# Substitutions in a nanobody against a halobacterial sugar metabolism cluster protein

The target is a sugar metabolism cluster protein from Halobacteria.

Target sequence: MAGPLELNRAVPGGRVEMFAILDASYPGGWFYRFQYYHPEDGEILRYDNAHDDDTLGNHHRHVADGEDTALAFQSLVAHVSLFFTEIARIIEETPHD

Starting nanobody, numbered sequentially along the chain: EVQLVESGGGVVQPGRSLRLSCAASGFLFSLSLMHWVRQAPGKGLEWIGNIIPELPPEYNPSLKSLVTISRDDSTNTLYLQMNSLRAEDTAIYYCARDRGDGPTPPGADYFASWGKGTLVTVSS

Predicted starting complex, target first:
């Protein structure tokens, strides 16, 4: 994947917003933020690399009602795939009547 | 239950084009990384390419100029367009759902689900 990413769409349980811009000054060579959120209840899941964190390092995973964790970065495509896979798991494990 | 059903295979003449379809059900297709792979007679699996939701597809560099992958999330359908077909393209073509934790291009062990395949025979 060579160009900028911008995505905003509805999914079960909320919305997905993603962006990524090539930027060599950021970890992995991309500035990015991937978010899955409820419009009323707020952020459910986020991956980003907005700034370095002494504990989490360069690539961060934030989850509602859980601890933030570090992510390994392989490529932007792999990161996007991981994010969608995790959203699908959250949707499948969470009752949505 | 997860189901993947390929269709559109058949006998075609060299130089012609063919579009394969993969009908998906039983999982969140619109959030899934999907692949096309093929297996020619007497050969191993060859990865054709993948497509992640809302992003451009990625292709095996050897096939990039000959194939186009697309998806229609409203109908849960994956497509493979093949152009300028050659006898070497004779194979069983499969669609597959990625496990979500493997490298790209994945081997057979990296797919969560497989279709039964559709046979394409390129014959003069």
């Amino acid at each position: 994947m060579a160009g900028p990413l911008e995505l905003n769409r509805a999914v079960p349980g909320g919305r997905v917003e993603m962006f990524a811009i090539l930027d060599a000054s950021y970890p992995g060579g991309w500035f990015y933020r991937f978010q899955y959120y409820h419009p009323e209840d707020g952020e459910i899941l986020r991956y980003d690399n907005a700034h370095d964190d002494d504990t989490l390092g360069n690539h961060h995973r934030h989850v509602a009602d859980g601890e933030d964790t570090a992510l390994a970065f392989q490529s932007l495509v792999a990161h996007v795939s991981l994010f969608f896979t995790e959203i699908a798991r959250i949707i499948e494990e969470t009752p949505h009547d | 239950e997860v189901q993947l059903v390929e269709s559109g295979g058949g006998v075609v003449q060299p130089g012609r084009s063919l579009r394969l379809s993969c009908a998906a059900s039983g999982f969140l297709f619109s959030l899934s990384l999907m692949h096309w792979v093929r297996q020619a007679p007497g050969k191993g699996l060859e990865w054709i390419g993948n497509i992640i939701p809302e992003l451009p597809p990625e292709y095996n560099p050897s096939l990039k100029s000959l194939v186009t992958i697309s998806r229609d999330d409203s109908t849960n359908t994956l497509y493979l367009q093949m152009n300028s077909l050659r006898a070497e393209d004779t194979a069983i073509y499969y669609c597959a759902r990625d496990r979500g934790d493997g490298p790209t291009p994945p081997g057979a062990d990296y797919f969560a689900s497989w279709g039964k395949g559709t046979l394409v025979t390129v014959s003069s």

All structures here are predicted, and every verdict on binding is computed from them rather than measured.

## Aspartate 109 to glycine

The starting binder has no reliable placement, so the contacts of its CDR3 residue Asp109 are unknown. Does a glycine mutant gain or lose affinity?

Result: Neither; predicted affinity is about the same. Placement stays uncertain, and the starting design remains the baseline.

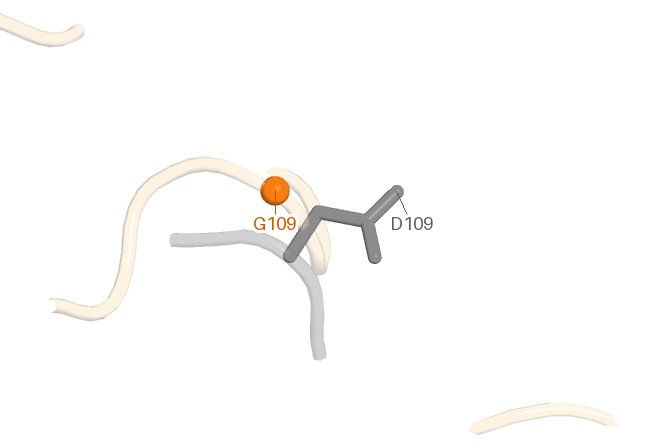
Aspartate 109 to glycine, old in gray and new in orange, with no target residue (otherwise blue) near enough to draw. These views use one predicted model apiece and draw its polar contacts as dashes; a bond that most other predictions lack is treated as absent in the text.

## Leucine 31 to aspartate

The binder's Leu31, in CDR1, also has no known partners. Does aspartate here affect binding?

Result: It seems to: predicted binding weakens, so leucine stays. Neither version is placed reliably, so contacts cannot explain the loss.

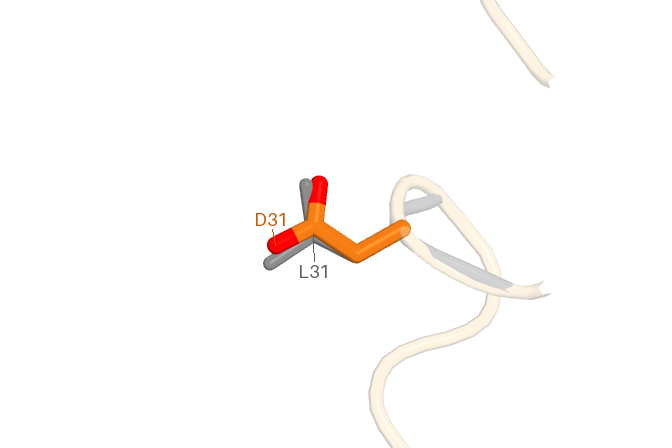
Leucine 31 to aspartate, with the old binder laid onto the new pose.

## Serine 32 to threonine and threonine 104 to asparagine

Neither Ser32 in CDR1 nor Thr104 in CDR3 has assignable contacts. How would a binder carrying both substitutions fare?

Result: Likely better, by prediction, and it becomes the baseline. The binder now takes a definite position, with Asn104 grazing the target's Gln74, Ser75 and Val77 and Thr32 making no lasting contact. An amide may suit that polar loop, but neither substitution is tested alone.

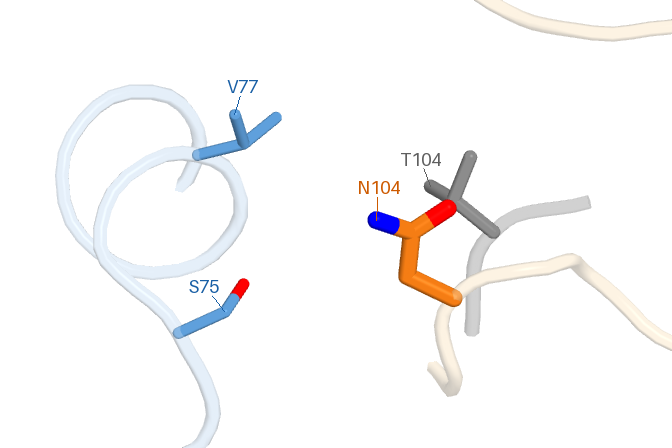
Threonine 104 to asparagine, with target Ser75 and Val77.

## Leucine 31 to tyrosine and leucine 33 to isoleucine

In CDR1, Leu31 rests against the target's Phe84, and Leu33 against its Val77 and Ser81. Is this pair worth making?

Result: Probably not; binding is predicted to fall, and the placement becomes unreliable. This helix face may prefer leucine's shape to a larger ring or a beta-branched chain, though either substitution could be responsible.

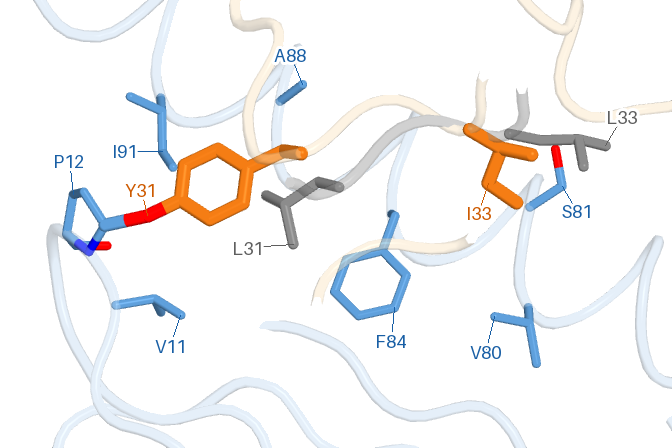
Leucine 31 to tyrosine and leucine 33 to isoleucine, with target residues including Val80, Ser81, Phe84 and Ala88.

## Glycine 100 to proline

Gly100 in CDR3 brushes the target's Ser81, Leu82 and Thr85. Does the proline mutant gain or lose affinity?

Result: It is predicted to lose affinity, and it no longer docks convincingly. Proline may crowd the helix or forbid a backbone shape that glycine allows.

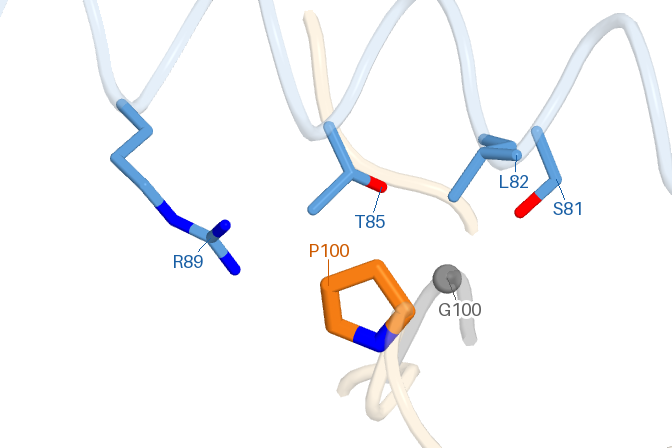
Glycine 100 to proline, with target Ser81, Leu82, Thr85 and Arg89.

## Proline 105 to threonine

Pro105 in CDR3 makes no consistent target contact. Does threonine here affect binding?

Result: Apparently so: modelled binding weakens and the pose becomes doubtful. Proline's rigidity may help hold the loop in shape.

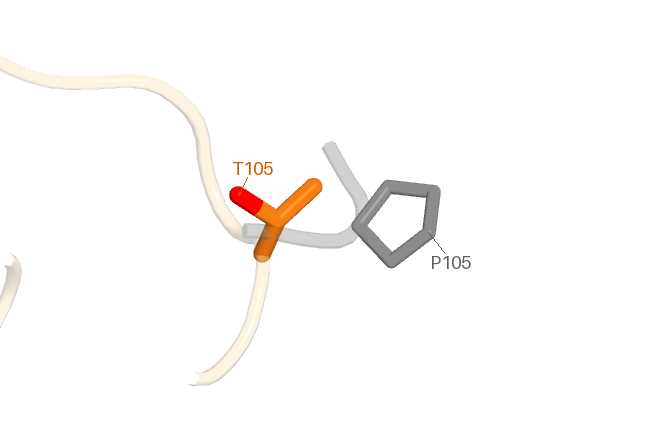
Proline 105 to threonine, with no target residue close enough to draw.

## Serine 30 to arginine and leucine 55 to isoleucine

Ser30 in CDR1 has a backbone hydrogen bond with the target's Arg9, while Leu55 in CDR2 lies against target Leu5 and Val77. How would the double mutant compare with the baseline?

Result: It is predicted to fare worse, with no dependable placement. The new arginine might repel Arg9, or isoleucine might fit the hydrophobic patch poorly; the two cannot be separated.

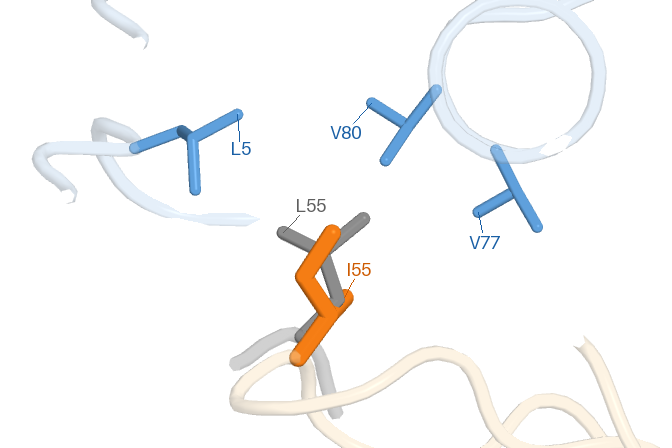
Leucine 55 to isoleucine, laid onto the earlier design's pose, with target Leu5, Val77 and Val80.

## Glutamate 58 to tyrosine

Glu58 in CDR2 leans on the target's Val77. Is tyrosine worthwhile here?

Result: Probably not; weaker binding is expected, and the docking turns uncertain. A rigid ring may not fit where glutamate's flexible chain does.

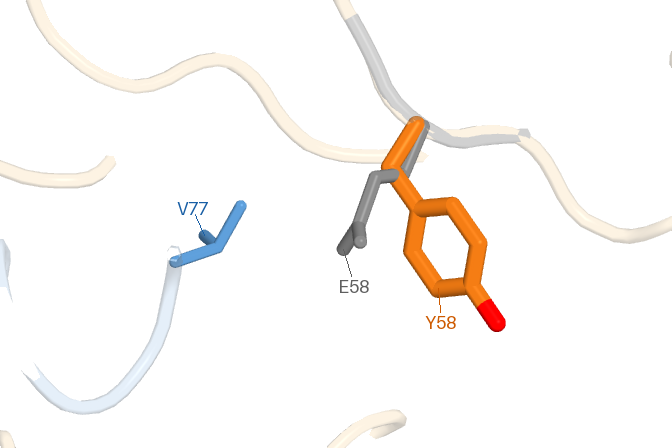
Glutamate 58 to tyrosine, laid onto the earlier design's pose, with target Val77.

## Aspartate 109 to glycine, alongside Thr32 and Asn104

In the present baseline, the binder's Asp109 has no regular target partner. Does glycine gain or lose affinity in this setting?

Result: It gains predicted affinity and joins the baseline. Gly109 has no regular partner either, so the effect may be indirect, through loop flexibility or the removal of a charge. A substitution that is neutral in one background can help in another.

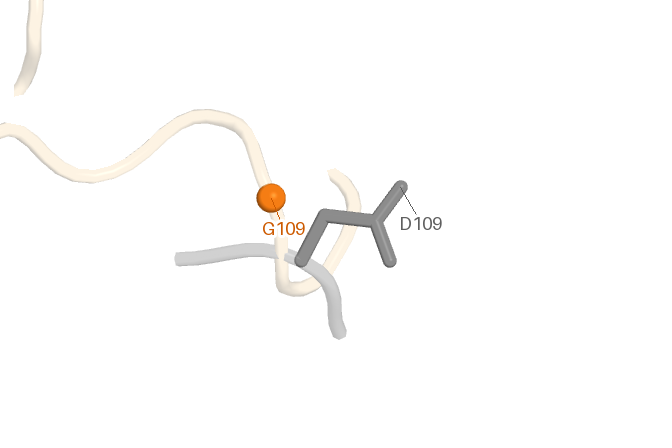
Aspartate 109 to glycine, with no target residue within drawing range.

## Proline 103 to lysine

Pro103 in CDR3 only skims the target's Gln74. Does lysine affect binding?

Result: It seems to: predicted binding improves, and Lys103 is kept. It settles against Gln74. Elsewhere, the binder's Asp98 and Asn104 gain hydrogen bonds to target Ser81 and Ser75 respectively, and its Leu31 reaches target Ala88. A longer side chain and a freer backbone plausibly let CDR3 seat more closely.

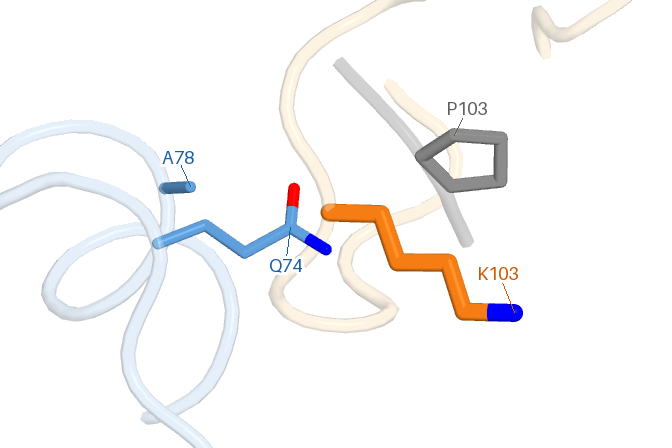
Proline 103 to lysine, with target Gln74 and Ala78.

## Aspartate 101 to tyrosine

Asp101 in CDR3 makes light contact with the target's Leu82. How would the binder fare with tyrosine?

Result: Far worse than the baseline, by prediction. Tyr101 merely grazes target Ala78, while the hydrogen bonds from binder Asp98 and Asn104 to target Ser81, Gln74 and Ser75 disappear. The bulky ring may displace the loop.

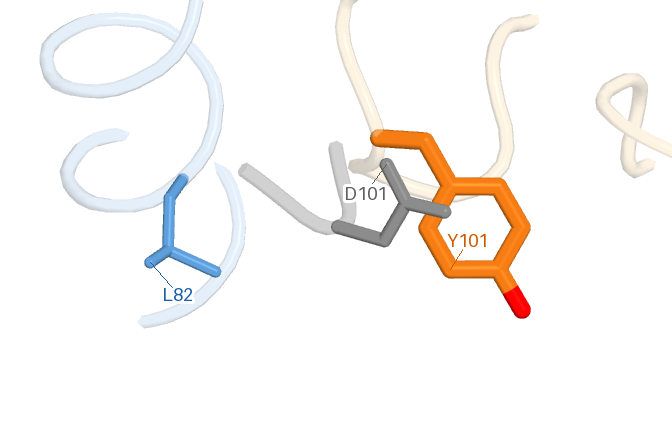
Aspartate 101 to tyrosine, with target Leu82.

## Leucine 33 to asparagine

The binder's Leu33 sits against target Val77 and Ser81. Is asparagine worth having instead?

Result: Probably not; binding is predicted to fall sharply, and no trustworthy pose remains. Asparagine is similar in size but polar, which suggests that hydrophobic contact matters here.

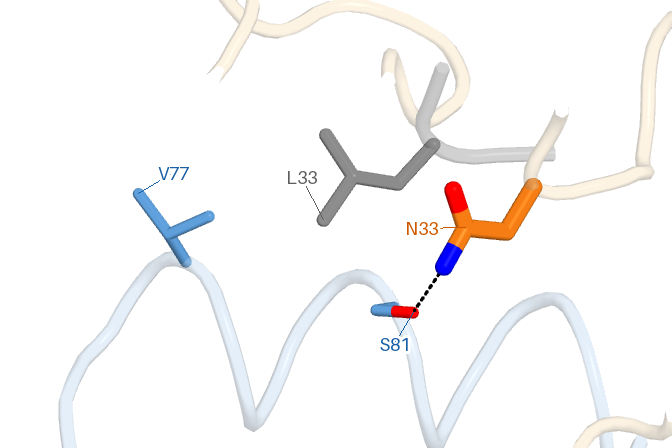
Leucine 33 to asparagine, with target Val77 and Ser81.

## Proline 53 to alanine

Pro53 in CDR2 presses against the target's Phe84. Does the alanine mutant gain or lose affinity?

Result: It gains computed affinity and becomes the baseline. Ala53 keeps the Phe84 contact, and the binder's Leu55 now also meets target Leu76. Removing the ring may let CDR2 relax onto this hydrophobic surface.

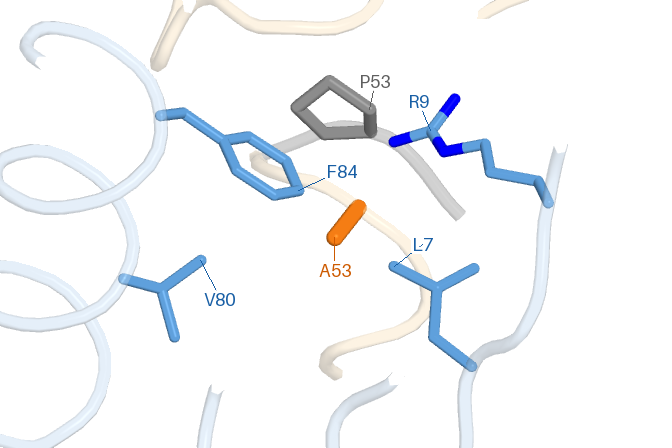
Proline 53 to alanine, with target Leu7, Arg9, Val80 and Phe84.

## Leucine 33 to phenylalanine

The binder's Leu33 still contacts target Val77 and Ser81. Does an aromatic replacement affect binding?

Result: It seems to: predicted binding weakens greatly. Phe33 keeps both partners and adds target Val80. Binder Glu54 gains a salt bridge with target Arg9, and binder Gly100 a backbone hydrogen bond to target Thr85. However, in CDR2, Ile52 loses target Ser81, and Leu55 loses target Leu76 and Val77. The larger ring probably pries CDR2 out of place.

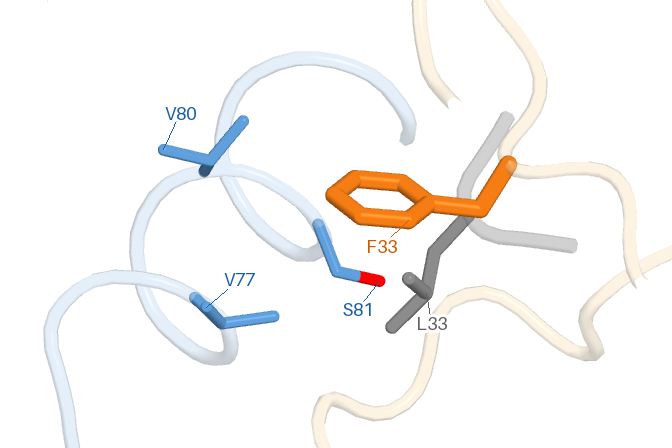
Leucine 33 to phenylalanine, with target Val77, Val80 and Ser81.

## Isoleucine 52 to methionine and glycine 102 to glutamate

Ile52 in CDR2 nestles among target Val80, Ser81 and Phe84, while Gly102 in CDR3 brushes target Gln74, Ala78 and Leu82. How would this mutant fare?

Result: It is expected to do far worse. The binder shifts: Met52 keeps Ser81 and Phe84 but not Val80, and Glu102 grazes target Arg89. Binder Arg99 gains a backbone hydrogen bond to Arg89 but brings like charges together, and the Glu54 salt bridge to target Arg9 reappears. Binder Leu33, Ala53 and Leu55 lose target Val77, Phe84 and Leu5 respectively. Lost packing likely explains the drop, though either substitution could cause it.

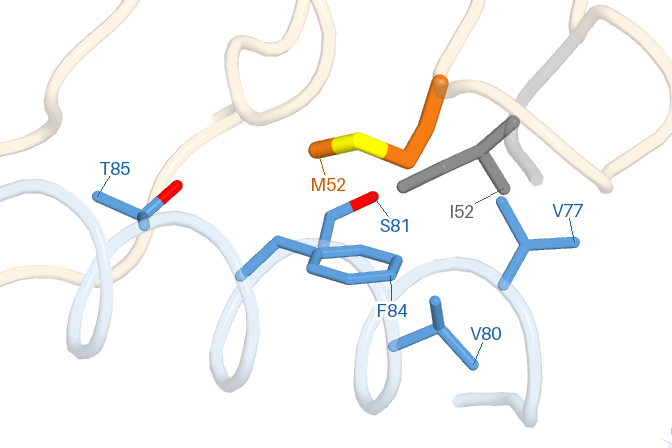
Isoleucine 52 to methionine, with target Val77, Val80, Ser81, Phe84 and Thr85.

## Tyrosine 110 to serine

Tyr110 in CDR3 has no persistent target contact. Is serine worth it?

Result: Not for binding; little change is expected, and the baseline keeps tyrosine. Ser110 does not engage the target either, which probably explains the tolerance.

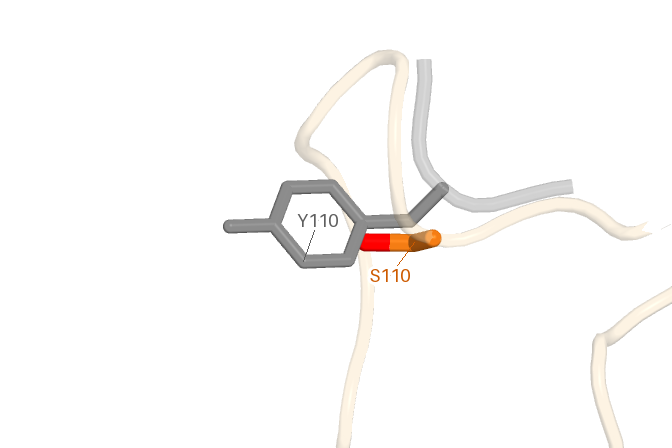
Tyrosine 110 to serine, with no target residue near enough to show.

## Isoleucine 52 to histidine

The binder's Ile52 contacts target Val80, Ser81 and Phe84. Does histidine gain or lose affinity?

Result: It loses a great deal of predicted affinity. His52 keeps Val80 and Phe84 but not Ser81, while binder Ala53 and Leu55 part from target Phe84 and Leu76 respectively. Binder Glu54 moves against target Phe84 and Arg9, forming a salt bridge with the latter. A flat, polar ring seems a poor replacement for a branched hydrocarbon here.

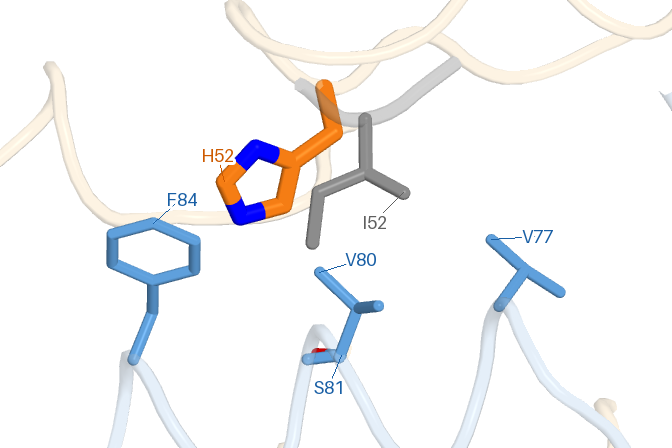
Isoleucine 52 to histidine, with target Val77, Val80, Ser81 and Phe84.

## Asparagine 104 to aspartate

The binder's Asn104 has a backbone hydrogen bond with target Gln74 and a hydrogen bond to target Ser75. Does aspartate affect binding?

Result: It doesn't appear to in the prediction, so asparagine stays. Asp104 makes the same bonds, suggesting that shape and hydrogen bonding matter more here than charge.

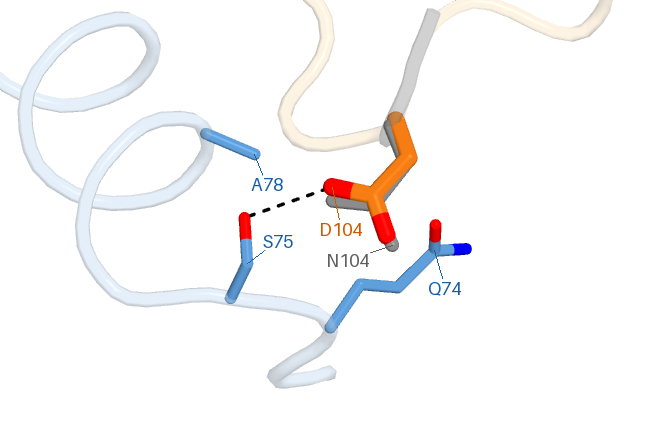
Asparagine 104 to aspartate, with target Gln74, Ser75 and Ala78.

## What this target wants from a binder

The best design carries serine 32 to threonine, proline 53 to alanine, proline 103 to lysine, threonine 104 to asparagine and aspartate 109 to glycine. It is predicted to bind far better than the start, with a confidently modelled interface.

Final sequence: EVQLVESGGGVVQPGRSLRLSCAASGFLFSLTLMHWVRQAPGKGLEWIGNIIAELPPEYNPSLKSLVTISRDDSTNTLYLQMNSLRAEDTAIYYCARDRGDGKNPPGAGYFASWGKGTLVTVSS

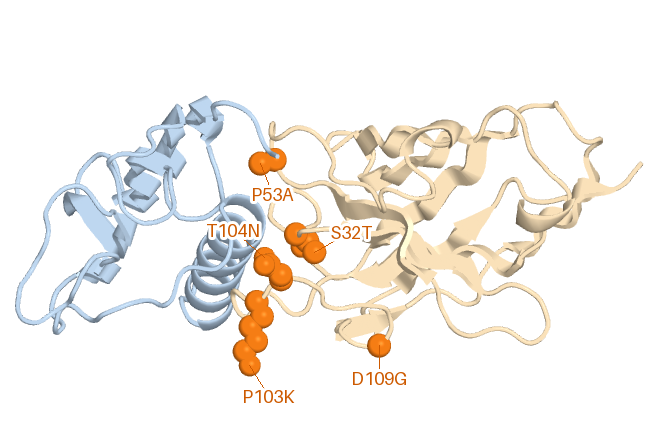
The final complex, with the target pale blue, the binder pale orange and side chains that differ from the start as orange spheres.

The predictions favor aliphatic side chains over the target's helical surface from Leu76 to Ile91. The binder's Leu33, Ile52 and Leu55 cover the region around target Val77, Val80 and Ser81, helped by binder Glu58. Its Leu31 and small Ala53 meet target Phe84, and its Leu28 meets target Ala88 and Ile91. Off the helix, binder Pro56 rests on target Ala2 and Gly3.

Around this core they favor polar partners: binder Asp98 for target Ser81, Lys103 for target Gln74, and asparagine or aspartate at 104 for target Gln74 and Ser75. The target's Arg9 is held by binder Ser30 and by a salt bridge from framework Asp73. CDR3 also does better with Gly100, Pro105 and, in the improved background, Gly109.

The predictions disfavor aspartate at binder position 31, polar or aromatic replacements at 33, histidine at 52 and tyrosine at 58 or 101. They also favor keeping the hydrophobic packing intact over trading it for a new salt bridge.